The binder covers a largely helical surface of an actinomycete RNA polymerase sigma factor 70 region 4 type 2 domain-containing protein, where aromatic and aliphatic side chains lie among charged ones. It is a 67-residue minibinder built from two helices. All structures and changes in binding described here come from computation, with nothing measured.

Target sequence: MITATGVMDDEQVYRLYARELTEYATTLVGPFDAADVVTEACLRAFGSKEWPRVTNQRAYLYRTVFTVANDHHRSTLSRRLREIRAAERVEVAPVEIDVDVLAAVERLSVQQRAAVYLTYWADLTPDDVAERMGVSVGAVKRHLARARKRLGEWLA

Starting binder: MSAKEIALIFAEYFQKRIQEAKKEVKKLKKKSKNNKKKQKKLKKLEKELDDVEEFFDEKKDKIFKNS

Folding the sequences together gives this model.
């Protein structure tokens, strides 16, 4: 429900953006961890001192998802699967990727994946991408160049 | 490399990763059927995977329509 001033409360903001943020997070950390990354990002954003003064809530949430994803990637990939396996003594089969181009995407960094997604799927300008990643426009361009080079090497 | 080619590569990669994740969730649901908390978590994850799969399918279709 939108307030009389037109400012949405936190629950309304979450419901509005959670799906697209999950789509974004999936490209950063994979499908198993994406929902948890989005949940943590929203909780962090809504609890931050800056949140009441944020004018572009969508951009702020994307930035927070990127930050949480970057931290998540560095700590432990597939931790959720390991915890499930350990608790249930369930064998988790390795995910097999059988196409060379898919291996190239797998090797891209969180920063490179974010730059590609925001530029080519979300159709954002370099300035808008930089805002959502919390980096300079120059850094965005470098991430894109490296991603294009890596993907081009696999297709050449 | 064109923007269209990059978008298509990403769509196909994540479609495959999501389909693989759904298969693993189904295996975990079968092996964890006696754990009510884990069943709830896995069903929620399965729903999220279905939603994201639809997104990537729509993106891929949009790319083909514009070619």
């Amino acid at each position: 429900m939108i307030t009389a001033t037109g400012v949405m409360d936190d629950e309304q903001v979450y419901r509005l953006y959670a799906r697209e943020l999950t789509e974004y997070a999936t490209t950063l950390v994979g499908p198993f961890d994406a929902a948890d990354v989005v949940t943590e990002a929203c909780l962090r954003a809504f609890g931050s001192k800056e949140w009441p003064r944020v004018t572009n809530q969508r951009a702020y949430l994307y930035r927070t998802v990127f930050t949480v994803a970057n931290d998540h990637h560095r700590s432990t990939l597939s931790r959720r699967l390991r915890e499930i396996r350990a608790a249930e003594r369930v064998e988790v089969a390795p995910v097999e990727i059988d196409v060379d181009v898919l291996a190239a995407v797998e090797r891209l960094s969180v920063q490179q994946r974010a730059a590609v997604y925001l530029t080519y799927w979300a159709d954002l300008t370099p300035d808008d991408v930089a805002e959502r990643m919390g980096v300079s426009v120059g850094a965005v361009k470098r991430h894109l160049a490296r991603a294009r080079k890596r993907l081009g090497e696999w297709l050449a | 490399m064109s923007a269209k080619e990059i978008a298509l590569i990403f769509a196909e990669y994540f479609q495959k990763r999501i389909q693989e994740a759904k298969k693993e969730v189904k295996k975990l649901k079968k092996k964890s059927k006696n754990n009510k908390k884990k069943q709830k978590k896995l069903k929620k994850l399965e729903k999220e995977l279905d939603d994201v799969e639809e997104f990537f399918d729509e993106k891929k279709d949009k790319i083909f329509k514009n070619s």

Each step edits the parent, meaning the best binder so far, and is judged against it.

Q: What happens with glutamate in place of Tyr13 in the first helix and isoleucine in place of Val52 in the second?

A: The design ranks worse. In the parent, Tyr13 lies against target Leu102 and Val105 and hydrogen-bonds to Glu106, while Val52 meets target Thr26. Glutamate might be repelled by Glu106, but the new complex cannot be modelled reliably, and neither edit is tested alone.

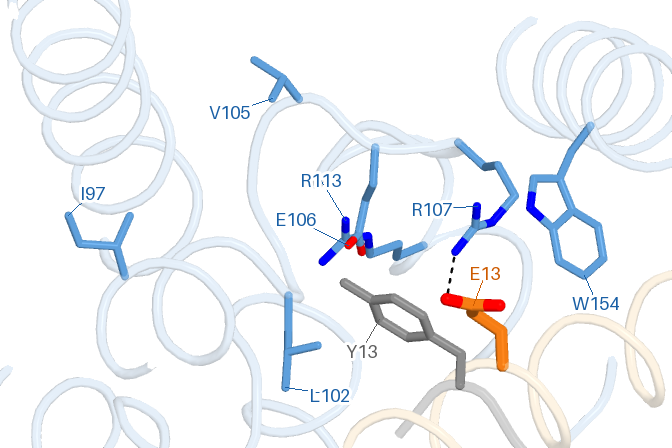
Glutamate in place of Tyr13 near target Leu102, Val105 and Glu106, with the old side chain gray, the new one orange and target residues blue. Throughout, dashed lines are the polar contacts of just the one model drawn; only those that persist from model to model count as bonds in the text.

Q: How does arginine fare in place of Lys59, in the second helix?

A: The predicted effect is strongly positive, and this design becomes the parent. Like lysine, arginine rests on target Trp121 and hydrogen-bonds to its backbone, but it adds a salt bridge to target Glu23. Its longer reach and broad guanidinium group probably let it serve both partners.

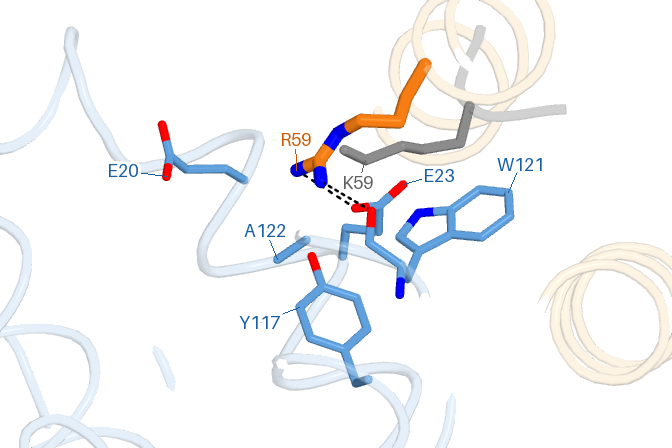
Arginine in place of Lys59 with target Glu23 and Trp121, the old binder overlaid on the new pose.

Q: What about serine in place of Lys16, in the first helix?

A: It is predicted to be tolerated, ranking about level, so the parent stays. The salt bridge to target Asp98 gives way to contact with target Leu102, suggesting that this charge pair is dispensable.

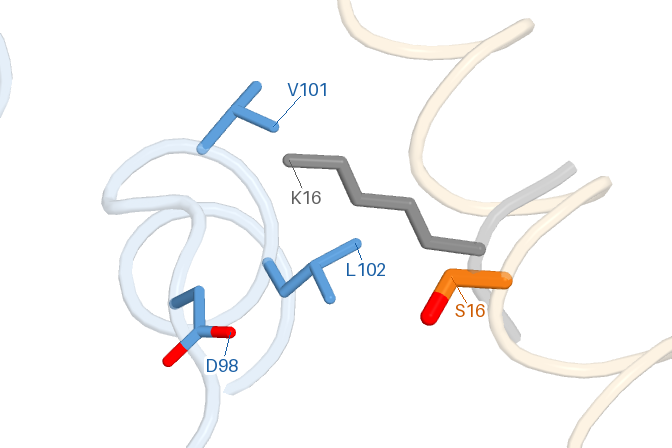
Serine in place of Lys16, with target Asp98 and Leu102.

Q: What comes of arginine in place of Glu12 and glutamate in place of Lys27, both in the first helix?

A: The pair is predicted to be advantageous, and both edits join Arg59 in the parent. Glu12 sits against target Val101, close to the like charge of Asp98; arginine only grazes Val101. Position 27 goes from brushing target Ala93 to having no lasting contact. Relief of repulsion is plausible, though the edits cannot be credited separately.

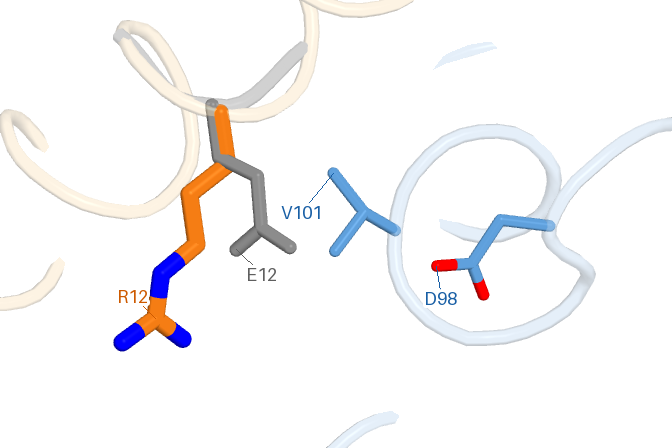
Arginine in place of Glu12, with target Asp98 and Val101.

Q: How does the second helix take alanine in place of Phe55?

A: The design ranks far worse. The ring spreads across target Arg19, Glu20 and Glu23, whereas alanine reaches only Arg19. Charged side chains have nonpolar stems, and a broad ring probably covers these well.

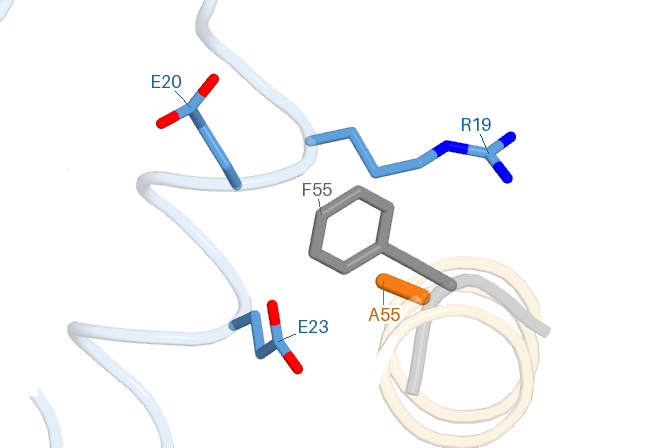
Alanine in place of Phe55, with target Arg19, Glu20 and Glu23.

Q: Suppose we put serine in place of Ala7 in the first helix and glutamine in place of Glu48 in the second?

A: The predicted effect is strongly negative. Ala7 lightly touches target Tyr120 and Trp121, and serine gains a hydrogen bond to the Tyr120 backbone. Glutamine, however, gives up the salt bridge to target Arg80 and merely skims Ala35. Either the lost charge pair or polarity beside the rings could be responsible.

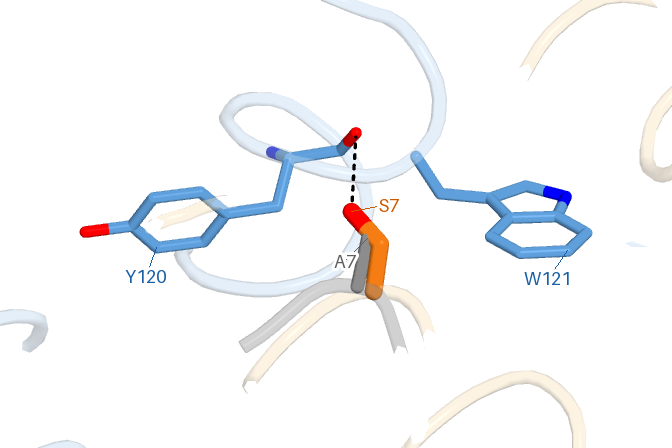
Serine in place of Ala7, with target Tyr120 and Trp121.

Q: What does valine do in place of Phe14, in the first helix?

A: It is predicted to be very damaging. Phe14 lies against target Glu23 and Thr26, while the shorter valine meets Thr27 instead. Binder Phe10 also loses target Trp121, so the ring may help seat its neighbours.

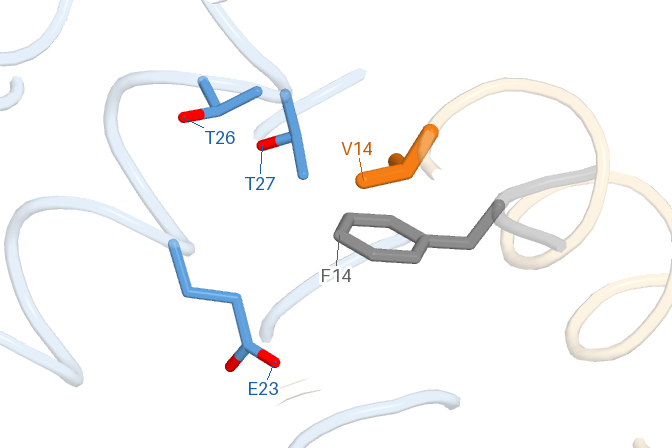
Valine in place of Phe14, with target Glu23, Thr26 and Thr27.

Q: And alanine in place of Phe14, with tryptophan in place of Phe56 in the second helix?

A: This combination ranks far worse. It removes the ring beside target Glu23 and Thr26 and enlarges the one against target Trp121. No trustworthy arrangement emerges, so we cannot tell what the tryptophan contributes.

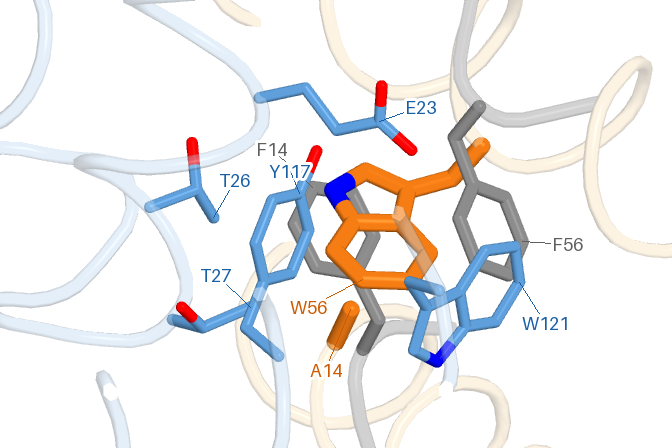
Alanine in place of Phe14 and tryptophan in place of Phe56, with target Glu23, Thr26 and Trp121.

Q: What follows from alanine in place of Leu45, in the second helix?

A: The predicted effect is large and negative. Leucine nestles against Phe32 in a target loop, while alanine keeps no consistent contact. A methyl group is presumably too short to shelter that ring.

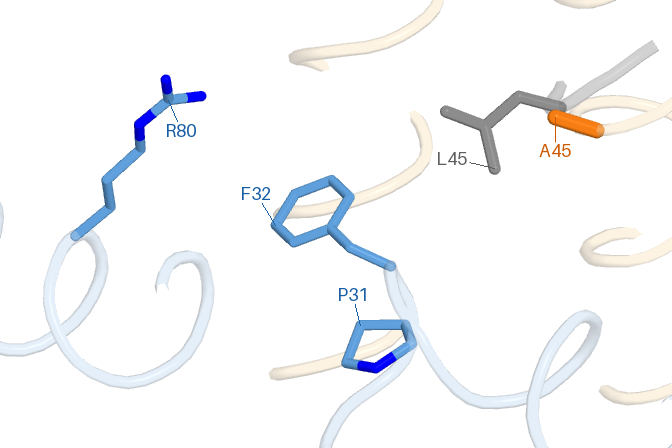
Alanine in place of Leu45, with target Pro31, Phe32 and Arg80.

Q: How does lysine compare in place of Glu20, in the binder's first helix?

A: The predicted effect is neutral, and the parent is kept. Either side chain only brushes target Leu102, which may be why reversing the charge matters so little.

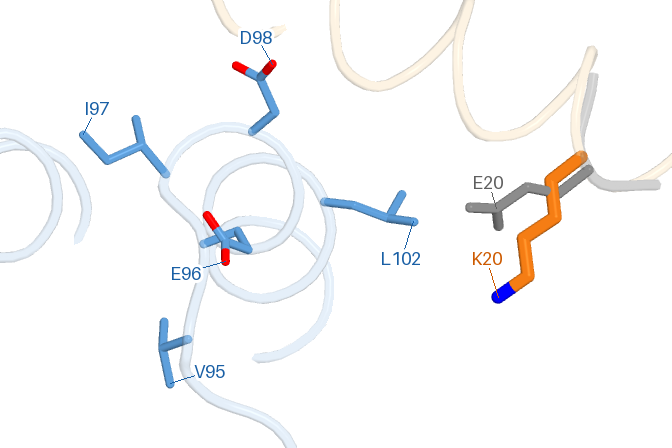
Lysine in place of Glu20, with target Asp98 and Leu102.

Q: What of histidine in place of Phe14?

A: It ranks far worse. Histidine hydrogen-bonds to target Thr27 but loses the packing against Glu23 and Thr26. Taken with valine, this suggests that the site needs a ring both large and nonpolar.

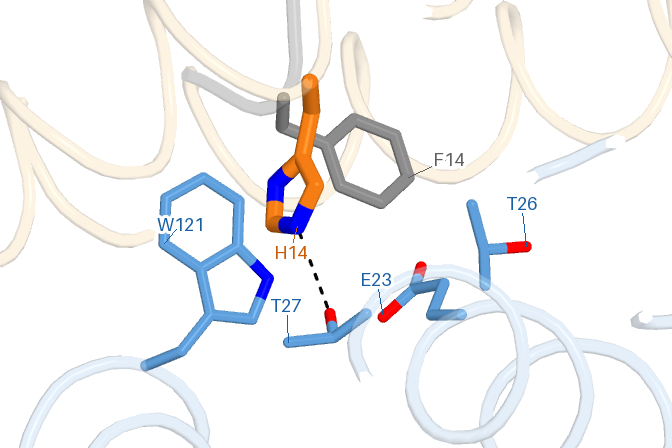
Histidine in place of Phe14, with target Glu23, Thr26 and Thr27.

Q: Where does isoleucine in place of Phe56 leave us?

A: The edit is predicted to be damaging. Phenylalanine rests on target Trp121, whereas isoleucine meets Glu23 instead. Binder Phe14 picks up contact with Trp121, but that apparently does not replace the original pairing of rings.

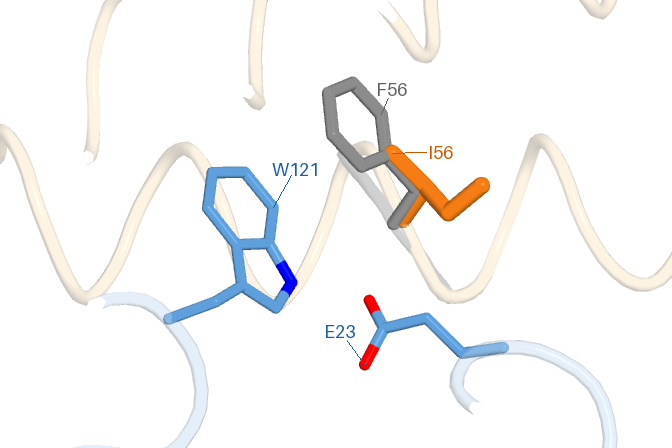
Isoleucine in place of Phe56, with target Glu23 and Trp121.

Q: What happens with phenylalanine in place of both Tyr13 and Leu28, in the first helix?

A: The pair is predicted to be tolerated, with no real gain, and is not carried forward. Phe13 keeps target Leu102 and Val105 but has no hydroxyl for Glu106. Position 28 loses its faint contact with target Leu81. At position 13, the ring seems to matter more than the hydrogen bond.

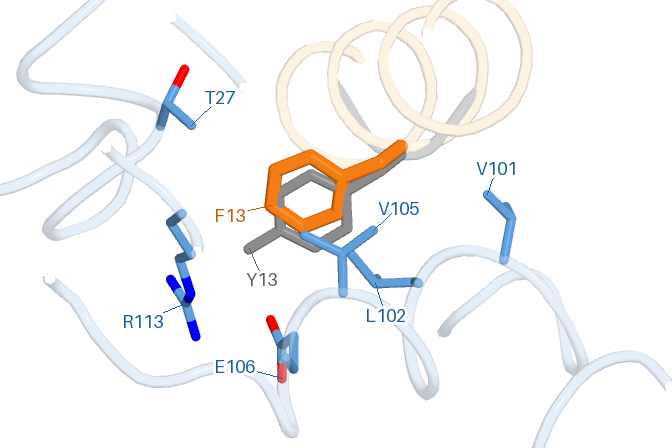
Phenylalanine in place of Tyr13, with target Leu102, Val105 and Glu106.

Q: And phenylalanine in place of both Tyr13 and Ile18, in that same helix?

A: This design ranks far worse. Phe13 behaves as before. Ile18 skims target Thr26 and Pro31, and its replacement skims only Thr26. The previous step casts suspicion on the bulk at position 18, but that edit is never isolated, and such light contacts do not explain the drop.

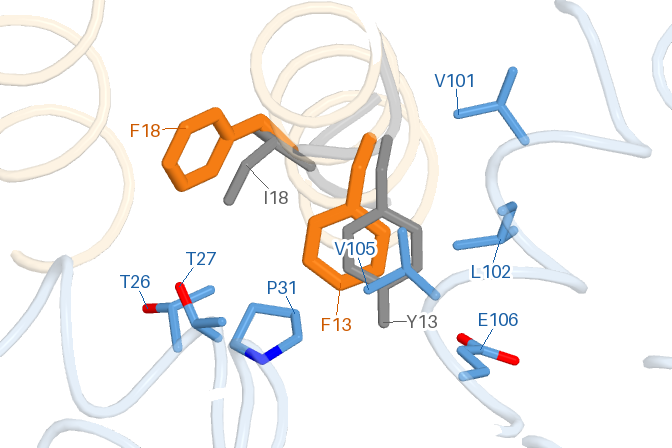
Phenylalanine in place of Tyr13 and Ile18, with target Thr26, Pro31, Leu102 and Val105.

Q: What results from aspartate in place of Glu24 in the first helix and arginine in place of Glu48 in the second?

A: Together they are predicted to be severely damaging. Aspartate keeps the salt bridge to target Arg85 but trades Phe32 for packing against Leu81 and Arg85. Arginine meets target Ala35 and forfeits the bridge to Arg80. Both designs that break this bridge rank far worse, though each carries another edit.

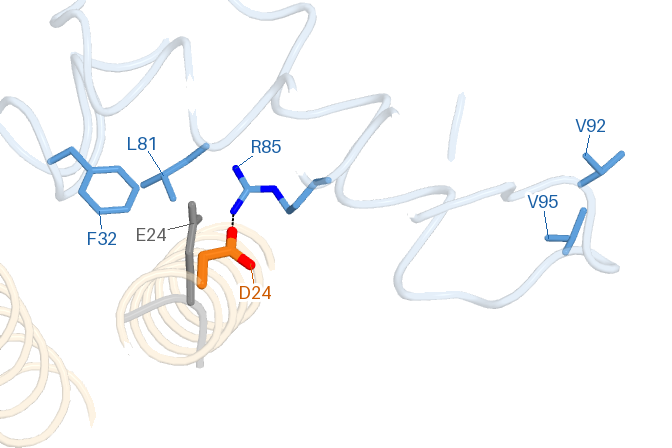
Aspartate in place of Glu24, with target Phe32, Leu81 and Arg85.

Q: What about aspartate in place of Phe55?

A: The predicted effect is sharply negative. The ring covering target Arg19, Glu20 and Glu23 is gone, and the new placement is too uncertain to read. As with alanine, lost packing is a likely cause, perhaps compounded by repulsion from the glutamates.

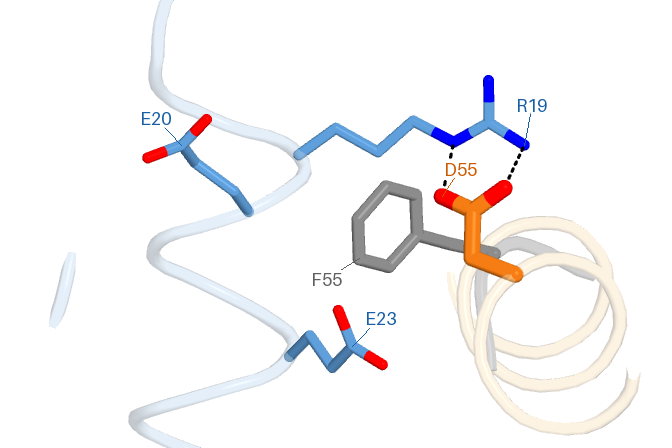
Aspartate in place of Phe55, with target Arg19, Glu20 and Glu23.

The best design overall carries arginine in place of Lys59, arginine in place of Glu12 and glutamate in place of Lys27. It ranks far better than the start, and its interface is modelled with confidence.

Final binder: MSAKEIALIFARYFQKRIQEAKKEVKELKKKSKNNKKKQKKLKKLEKELDDVEEFFDERKDKIFKNS

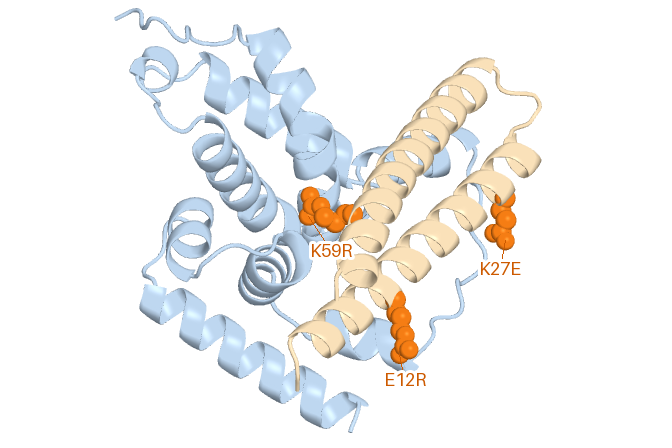
The whole final complex, with the target pale blue, the binder pale orange and side chains that differ from the start as orange spheres.

For this target, the predictions favor large nonpolar side chains at key binder positions: Phe14 against target Glu23 and Thr26, Phe55 across target Arg19, Glu20 and Glu23, Phe56 on target Trp121, and Leu45 on target Phe32. They also favor arginine at position 59, linking target Glu23 and Trp121. Less certainly, they favor a ring at 13, glutamate at 48 facing target Arg80, and no negative charge at 12 beside target Asp98. Binder positions 16 and 20 appear flexible in what they accept. Avoid shrinking the nonpolar anchors or trading their packing for polar groups, and be wary of extra bulk at 18.